# Antibody Fv mutations against an SRPBCC family protein

Target, an SRPBCC family protein (possibly one domain of it), with residues given no prefix: MPRVERKIEIDAARGNVFEILDDTHMGPKWNLAATEVNEISEGKFAVKSTVGDFTTIRTETIENEKISLKIEGGIFTSMGYILTPKGDKVEATIWGEFDDEKNEKLLLKAGEILLESLKRYAEFLEVGGNPEDFNKKQITVAP

Starting Fv, with heavy (H:) and light (L:) chains each numbered sequentially: VH: EVQLLESGGDLIQPGGSLRLSCAASGVNVDDLELSWVRQAPGKGLEWVSIIDYDGDTYYADSVKGRFTISRDNSKNTLYLQMHSLRAEDTAVYYCARYRKLSGFKVWGKGTTVTVSS VL: DIVMTQSPSFLSASVGDRVTITCRASQGINSRLAWYQQKPGKAPKLLIQAASYLRSGVPSRFSGSGSGTEFTLTISSLQPEDFATYYCQQNNGYPLTFGQGTKVEIK

Folding the sequences together gives this model.
Amino acid sequence: MPRVERKIEIDAARGNVFEILDDTHMGPKWNLAATEVNEISEGKFAVKSTVGDFTTIRTETIENEKISLKIEGGIFTSMGYILTPKGDKVEATIWGEFDDEKNEKLLLKAGEILLESLKRYAEFLEVGGNPEDFNKKQITVAP
Amino acid sequence: EVQLLESGGDLIQPGGSLRLSCAASGVNVDDLELSWVRQAPGKGLEWVSIIDYDGDTYYADSVKGRFTISRDNSKNTLYLQMHSLRAEDTAVYYCARYRKLSGFKVWGKGTTVTVSS
Amino acid sequence: DIVMTQSPSFLSASVGDRVTITCRASQGINSRLAWYQQKPGKAPKLLIQAASYLRSGVPSRFSGSGSGTEFTLTISSLQPEDFATYYCQQNNGYPLTFGQGTKVEIK
């Protein structure tokens, strides 16, 4: 099965980065690739995104380390996040699995956008930034 | 799913010592930030102590020097060792999971400590 | 220490009423404010994180607002199960501190 993977280093506590990812309903606040996220039932969310509409279903959670999702109705079948300690920083990995190899480039780009969004938000919060001041579409300077 | 269960609350005389336990399930205690929060009869909530991911500990001024928070990963348990107990330490003691961006997400049912002569 | 002051300390209301509880911080807390509901004999329950974000499973009649030092919890149409004590709490820095509580009782 075709698979894509992207990584980024984030200068924030691993538990805080995990909390951002774990709070699925908060995705539109920080993620440029997500425009709407609505809970359907516990662990199941409808997502509108730059790669189309789909449903996520939480399949695995390992605290501070890993989140895995089954995908229904989109151009991919599964995705997840992995957080790896890197000294005093954390490496965030996003991966996605899909059937049609023509979607590889689009999914790689969406993953990059998500990871850059995650980094900006997590680092903004880490230095005391006010969540209400964060604009995901613009560079936001923490006070 | 994280679940927390406190035990060890008792009736004790002023100046005495007591150790509270909080058994965790569904996750390893060293992956969590865990806190003790207490509530005196008829009163509000008061934060007592926390141990973070790195094992660093913090205490409210009212208990500093008398209480020690710790965890034992082999038993998946958080502890609060209390010394030099005073009447004002009388409370229900909750074990709670802390998330820096959210607050206290998961709470135990509490254990009651009564300090009375 | 960041002092959290709730108003009112006590509130009498009827089912269907709009209820507003305020919480003032002694300094700015970067909207790192949580709201809890506690019923007699029970542990507190987290309702709202980051001043305005409802926890999953919390009824939509609950809402939070505010910034800087002034924050509000609103219940748009009070239900029988909403009679409880409500606490705000800042999680901007140690020591973590709670407001003194607001007890909402049947009129």
């Amino acid at each position: 099965m075709p698979r894509v993977e992207r990584k980024i280093e984030i200068d924030a506590a691993r538990g805080n980065v995990f909390e951002i990812l774990d709070d699925t309903h908060m995705g539109p606040k920080w993620n440029l690739a997500a425009t709407e996220v609505n809970e359907i039932s516990e662990g199941k969310f409808a997502v509108k995104s730059t790669v189309g509409d789909f449903t996520t279903i939480r399949t695995e959670t390992i605290e501070n380390e890993k989140i895995s999702l089954k995908i229904e109705g989109g151009i991919f079948t599964s995705m997840g996040y992995i957080l790896t300690p890197k000294g005093d920083k954390v490496e965030a990995t996003i991966w996605g699995e899909f059937d049609d190899e023509k979607n590889e480039k689009l999914l790689l780009k969406a993953g990059e956008i998500l990871l850059e969004s995650l980094k900006r938000y997590a680092e903004f919060l880490e230095v005391g930034g006010n969540p209400e001041d964060f604009n995901k579409k613009q560079i936001t300077v923490a006070p | 799913e994280v679940q927390l269960l406190e035990s060890g609350g008792d009736l004790i005389q002023p100046g005495g010592s007591l150790r509270l336990s909080c058994a965790a399930s569904g996750v390893n205690v060293d992956d969590l930030e865990l806190s003790w929060v207490r509530q005196a009869p008829g009163k509000g909530l008061e934060w007592v102590s926390i141990i973070d991911y790195d094992g660093d500990t913090y205490y409210a001024d009212s208990v500093k020097g008398r209480f020690t928070i710790s965890r034992d990963n082999s038993k998946n348990t958080l502890y609060l060792q209390m010394h030099s107990l005073r009447a004002e330490d009388t409370a229900v003691y909750y074990c709670a999971r802390y998330r820096k961006l959210s607050g206290f997400k998961v709470w135990g049912k509490g254990t009651t400590v009564t300090v009375s002569s | 220490d960041i002092v959290m002051t709730q108003s009112p300390s006590f509130l009498s209301a009827s089912v269907g009423d709009r209820v507003t509880i305020t919480c003032r911080a002694s300094q700015g807390i970067n909207s790192r404010l949580a709201w809890y509901q506690q019923k007699p004999g029970k542990a507190p329950k987290l309702l709202i994180q980051a001043a305005s974000y409802l926890r999953s499973g919390v009824p939509s009649r609950f809402s939070g607002s505010g910034s800087g030092t002034e924050f509000t919890l609103t219940i748009s149409s009070l239900q029988p199960e909403d009679f409880a004590t409500y606490y705000c709490q800042q999680n901007n820095g140690y020591p973590l501190t709670f407001g003194q509580g607001t007890k909402v009782e049947i009129k």

Every structure and every effect on binding described here was computed by prediction, and none was measured.

Round 1. The mutations H:L101Y, L:Y53N and L:L54F together made the modelled interaction far weaker, and the starting design was kept. H:Leu101, in CDR-H3, had rested against the target's helical residues Glu19, Ile20 and Leu125. In CDR-L2, L:Tyr53 had lain against Met26 and Lys29, and the backbone of L:Leu54 had hydrogen-bonded to His25. The variant could not be placed reliably on the target, and the loss could not be traced to any one mutation.

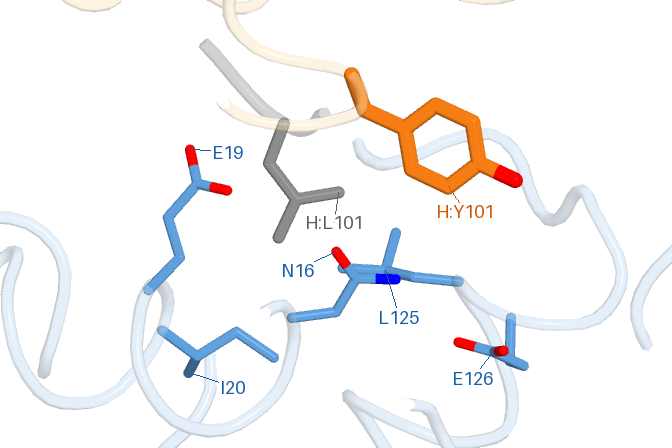
H:L101Y near Glu19, Ile20 and Leu125, with the variant overlaid on the earlier pose, the old side chain in gray, the new one in orange and target residues in blue. Only one of the repeated predictions is pictured each time, with dashes for its possible hydrogen bonds; only those that persist from model to model count as bonds in the text.

Round 2. With L:R32Y alone, the Fv was predicted to bind much more weakly. L:Arg32, in CDR-L1, had hydrogen-bonded to the backbone of Leu125 and Gly129, where a target helix runs into a loop. No dependable binding mode remained. Arginine can offer several hydrogen bonds to backbone carbonyls from the end of a flexible chain, which a rigid, neutral tyrosine probably could not reproduce.

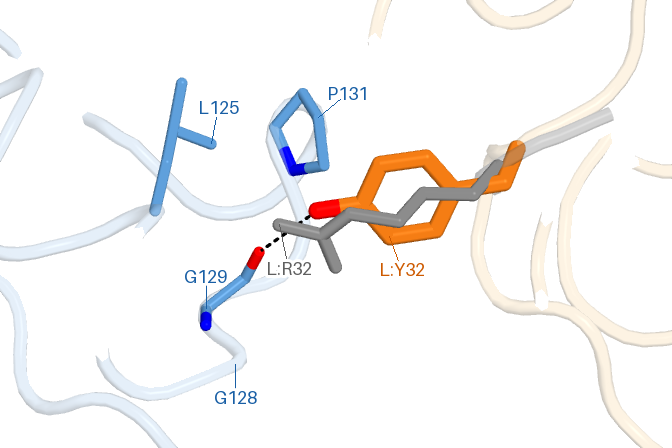
L:R32Y beside Leu125, Gly128, Gly129 and Pro131.

Round 3. A variant carrying H:K105D, L:R32Q and L:Y53L was expected to be a far weaker binder. Its position on the target was uncertain. The mutations reversed the charge of H:Lys105, which had formed a salt bridge with Asp23, removed the ring that lay on Met26 and Lys29, and again replaced L:Arg32. Given round 2, losing the arginine may have been enough, although this combination did not isolate it.

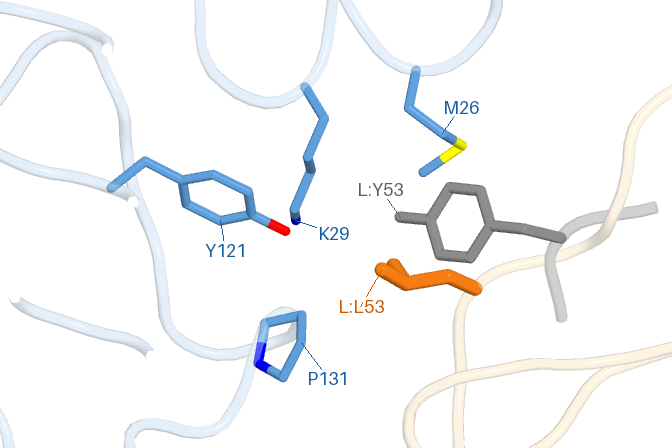
L:Y53L with Met26, Lys29, Tyr121 and Pro131.

Round 4. The pair L:S31H and L:S56W was computed to be unfavorable. L:Ser31 had hydrogen-bonded to Asn130, whereas histidine spread over Gly128 to Pro131 and bonded to the Gly129 backbone. Tryptophan at L:56 traded a hydrogen bond with Glu39 for packing on His25. Meanwhile L:Arg32 lost its bond to Gly129, and L:Gln49 its bond to Asp23. The added packing apparently did not repay the polar contacts it displaced.

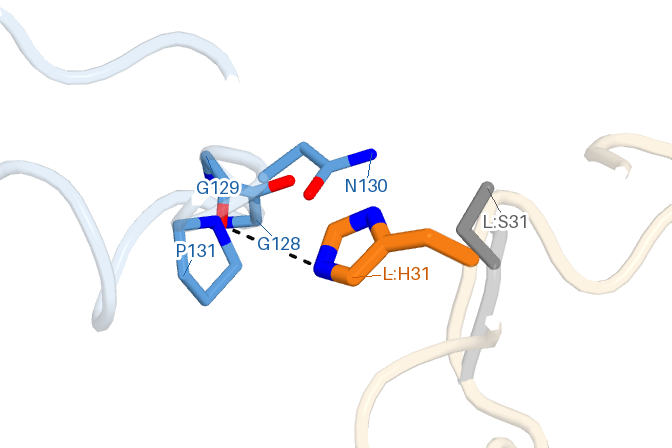
L:S31H along Gly128 to Pro131, with the old binder overlaid on the new pose.

Round 5. L:G93A was greatly inferior by the score. This CDR-L3 glycine had made no lasting contact with the target, yet the alanine variant had no trustworthy pose. The contacts did not explain the result. The loop may need a backbone conformation, or a tight space, that suits glycine.

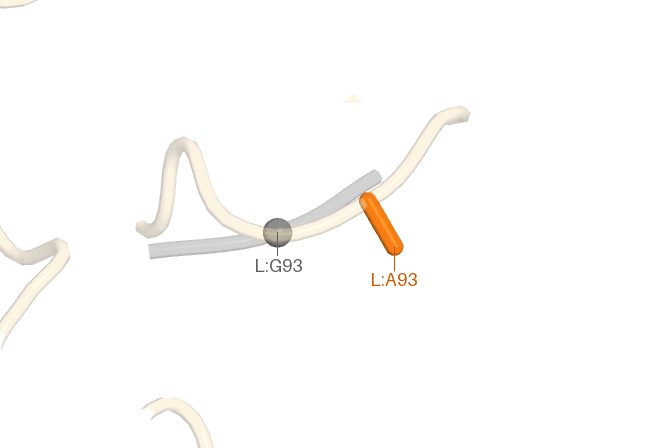
L:G93A, with no target residue near enough to be shown.

Round 6. Combining H:R99K, H:K100R and L:Y53L left the predicted binding essentially unchanged, and the starting design remained the best design so far. Lysine at H:99 kept the packing on Glu19 and the salt bridge to Glu63, but not the bridge to Asp22. Arginine at H:100 only grazed Asn16 and Glu19, as lysine had. Leucine at L:53 stayed on Met26 and exchanged Lys29 for Pro131. Its tolerance here suggested that the aromatic ring was dispensable.

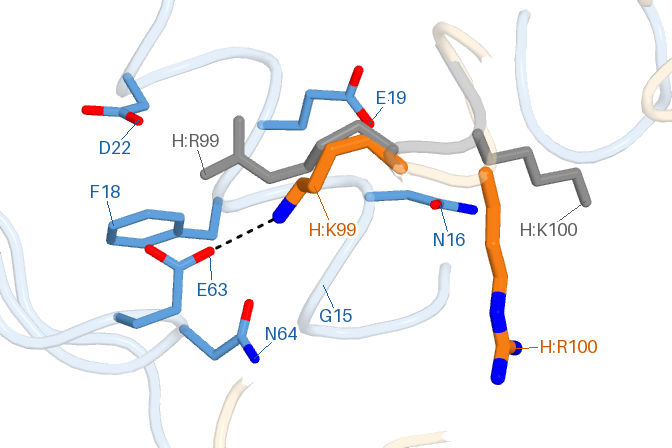
H:R99K and H:K100R among target residues including Asn16, Glu19, Asp22 and Glu63.

Round 7. After H:D31P and H:L32Y, the modelled interaction became much weaker. Both original CDR-H1 residues had packed on Glu63 in a target loop, and the H:Asp31 backbone had hydrogen-bonded to Asn64. No convincing complex emerged. Proline restricts the backbone and lacks an amide hydrogen, while tyrosine needs more room than leucine, so either could have disturbed this contact.

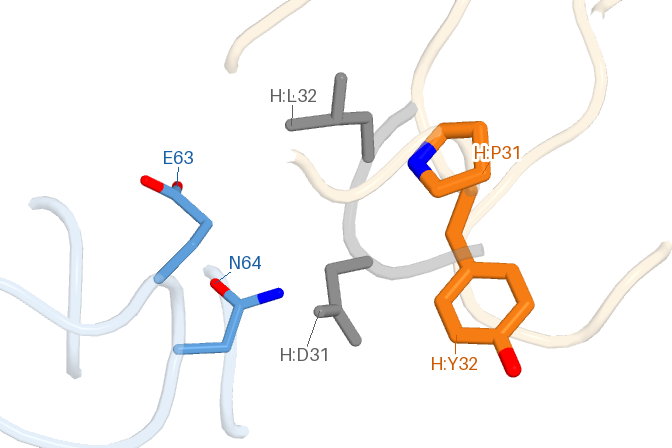
H:D31P and H:L32Y near Glu63 and Asn64, with the variant overlaid on the earlier pose.

Round 8. H:L101Y with L:N30S was predicted to bind far more weakly. L:Asn30 had lain against Asn130, and H:Leu101 had combined side-chain packing with a backbone hydrogen bond to Glu19. As in round 1, the variant had no well-defined pose. The shared tyrosine suggested a poor fit against Ile20 and Leu125, though it was never tested alone.

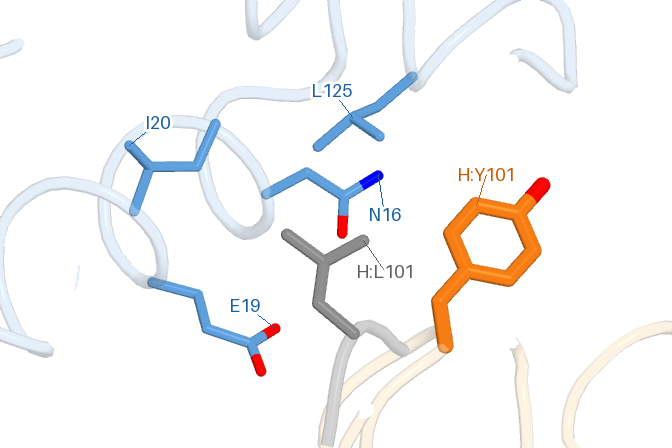
H:L101Y beside Asn16, Glu19, Ile20 and Leu125, with the variant overlaid on the earlier pose.

Round 9. The set H:D54E, H:K100Q and L:S31A was computed to be highly favorable, and it became the best design so far. Glutamine at H:100 hydrogen-bonded to Asn16, which lysine had only brushed. Alanine at L:31 gave up the serine's hydrogen bond to Asn130 but packed on that residue and formed a backbone-to-backbone bond with Gly128. H:54, in CDR-H2, had no steady contact before or after. The pose shifted, bringing H:Leu101 against Asn16 and costing H:Arg99 its bridge to Asp22. Amide pairing and a closer fit to the loop were plausible contributors, but their shares were unknown.

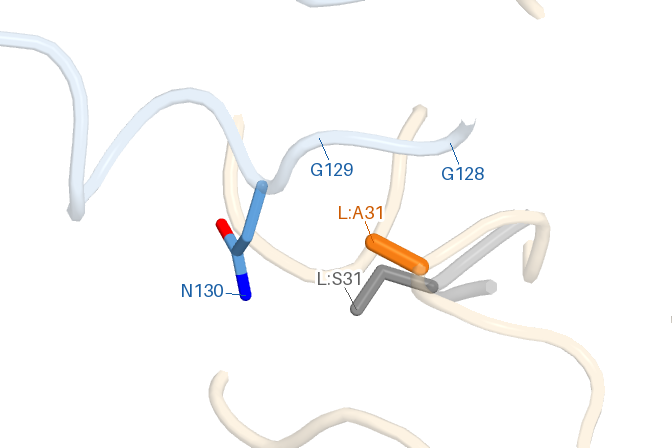
L:S31A next to Gly128, Gly129 and Asn130, with the old binder overlaid on the new pose.

Round 10. Adding H:K105Q, L:R32S and L:S56G to that design gave what was expected to be a much weaker binder. In the shifted pose, L:Arg32 had bonded to the backbone of Leu125 and Glu126, L:Ser56 had bonded to and packed on His25, and H:Lys105 had merely skimmed Glu19. The variant could not be positioned with confidence. Serine is probably too short to reach that backbone, consistent with the other replacements of L:Arg32.

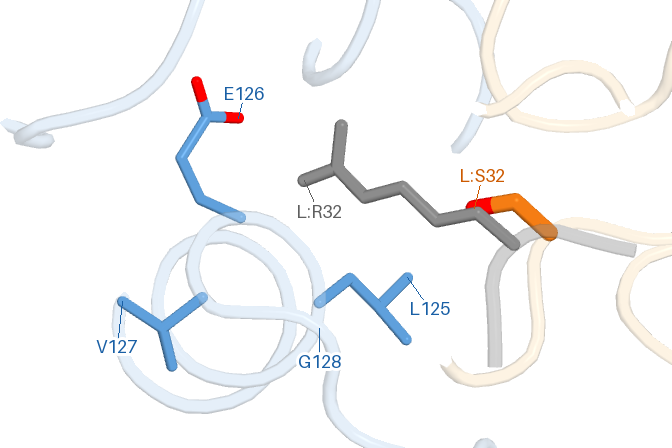
L:R32S near Leu125, Glu126, Val127 and Gly128.

Round 11. H:E33S was superior by the score and was carried forward. Neither side chain at this CDR-H1 position held a steady target contact, so the effect seemed indirect. H:Leu32 regained its packing on Glu63 and H:Tyr53 packed on Arg14, although H:Asp31 came near the like-charged Glu65 and some hydrogen bonds were lost, including that of L:Ala31 to Gly128. Removing a carboxylate may have eased the approach to an acidic surface.

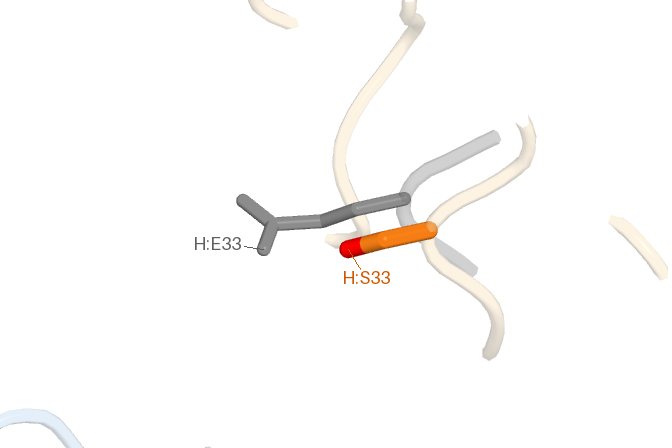
H:E33S, with no target residue within drawing distance.

Round 12. The Fv with L:S52D was predicted to bind more weakly than the best design so far. L:Ser52, in CDR-L2, had packed on and hydrogen-bonded to Glu132. Aspartate kept the packing and bonded to Asn130 instead, but placed its negative charge beside Glu132. Repulsion and the lost serine bond probably outweighed the new one.

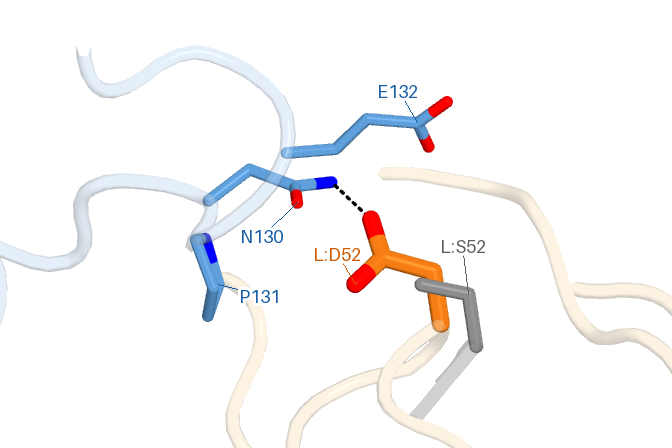
L:S52D beside Asn130, Pro131 and Glu132.

Round 13. Together, H:L101F, L:N30F and L:A31R were computed to be strongly unfavorable. Phenylalanine at H:101 preserved the leucine's contacts, phenylalanine at L:30 still lay on Gly128, and arginine at L:31 added a hydrogen bond to Asn130. L:Ser52 lost its packing on Glu132, but such modest changes did not account for so large a drop. The bulkier side chains may have fitted less comfortably.

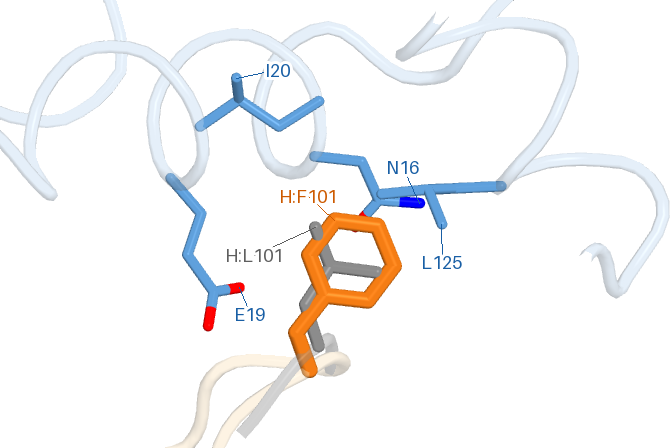
H:L101F against Asn16, Glu19, Ile20 and Leu125.

Round 14. With H:K105D and L:Y53I, the modelled interaction got stronger, and both mutations were kept. L:Tyr53 had been bonding to Asp23 and packing on Met26, whereas isoleucine settled on Pro131, a nonpolar surface suited to an aliphatic side chain. H:105 had no steady contact as either residue, so the charge reversal broke no salt bridge, unlike in round 3. H:Gln100 also gained packing on Asn16. The two mutations' contributions were not separated.

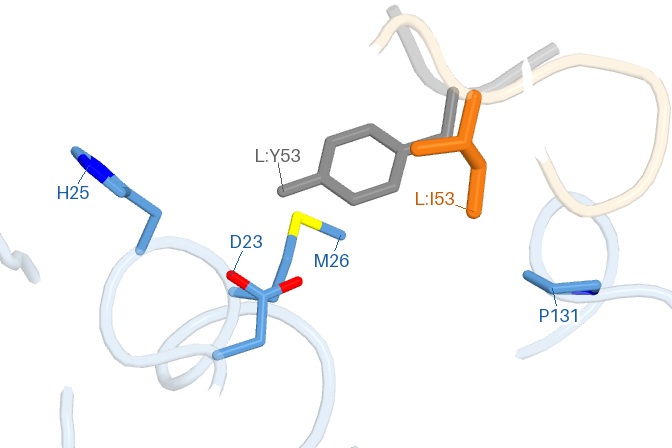
L:Y53I with Asp23, His25, Met26 and Pro131.

The round 14 design was the best overall and was predicted to bind far more tightly than the start, with a confidently modelled interface. It carried H:E33S, H:D54E, H:K100Q, H:K105D, L:S31A and L:Y53I.

Final sequences: VH: EVQLLESGGDLIQPGGSLRLSCAASGVNVDDLSLSWVRQAPGKGLEWVSIIDYEGDTYYADSVKGRFTISRDNSKNTLYLQMHSLRAEDTAVYYCARYRQLSGFDVWGKGTTVTVSS VL: DIVMTQSPSFLSASVGDRVTITCRASQGINARLAWYQQKPGKAPKLLIQAASILRSGVPSRFSGSGSGTEFTLTISSLQPEDFATYYCQQNNGYPLTFGQGTKVEIK

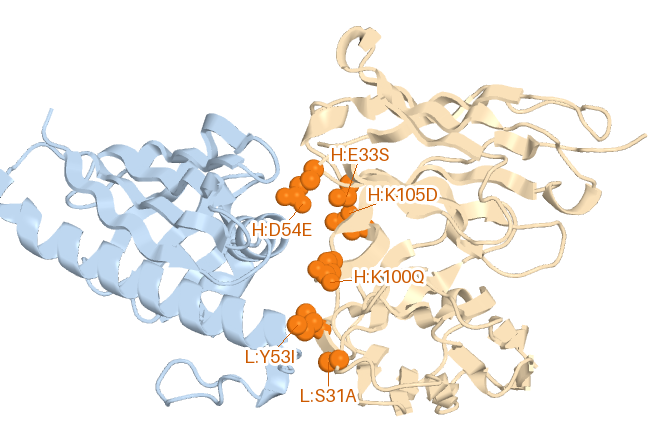
The final complex, with the target in pale blue, the binder in pale orange and side chains that differ from the start as orange spheres.

For this target, the predictions favored an interface carried by CDR-H3 and the first two light-chain CDRs. In CDR-H3, positive side chains at H:97 and H:99 met Glu63, with H:Arg99 also reaching Asp22. An amide at H:100 paired with Asn16, leucine at H:101 covered Ile20 and Leu125, and H:Ser102 bonded to Glu19. H:Asp31, H:Leu32 and H:Tyr53 supported these contacts around Glu63 and Asn64.

On the light chain, the predictions favored arginine at L:32 for the backbone of Leu125 and Glu126, a small residue at L:31, a neutral hydroxyl at L:52 facing Glu132, and an aliphatic side chain at L:53 on Pro131. The clearest things to avoid, each tested singly, were tyrosine in place of L:Arg32, alanine in place of L:Gly93, and an acid at L:52 or H:33. Aromatic rings at H:101, bulk at L:31 and the H:D31P and H:L32Y pair were also disfavored, though only in combined mutations.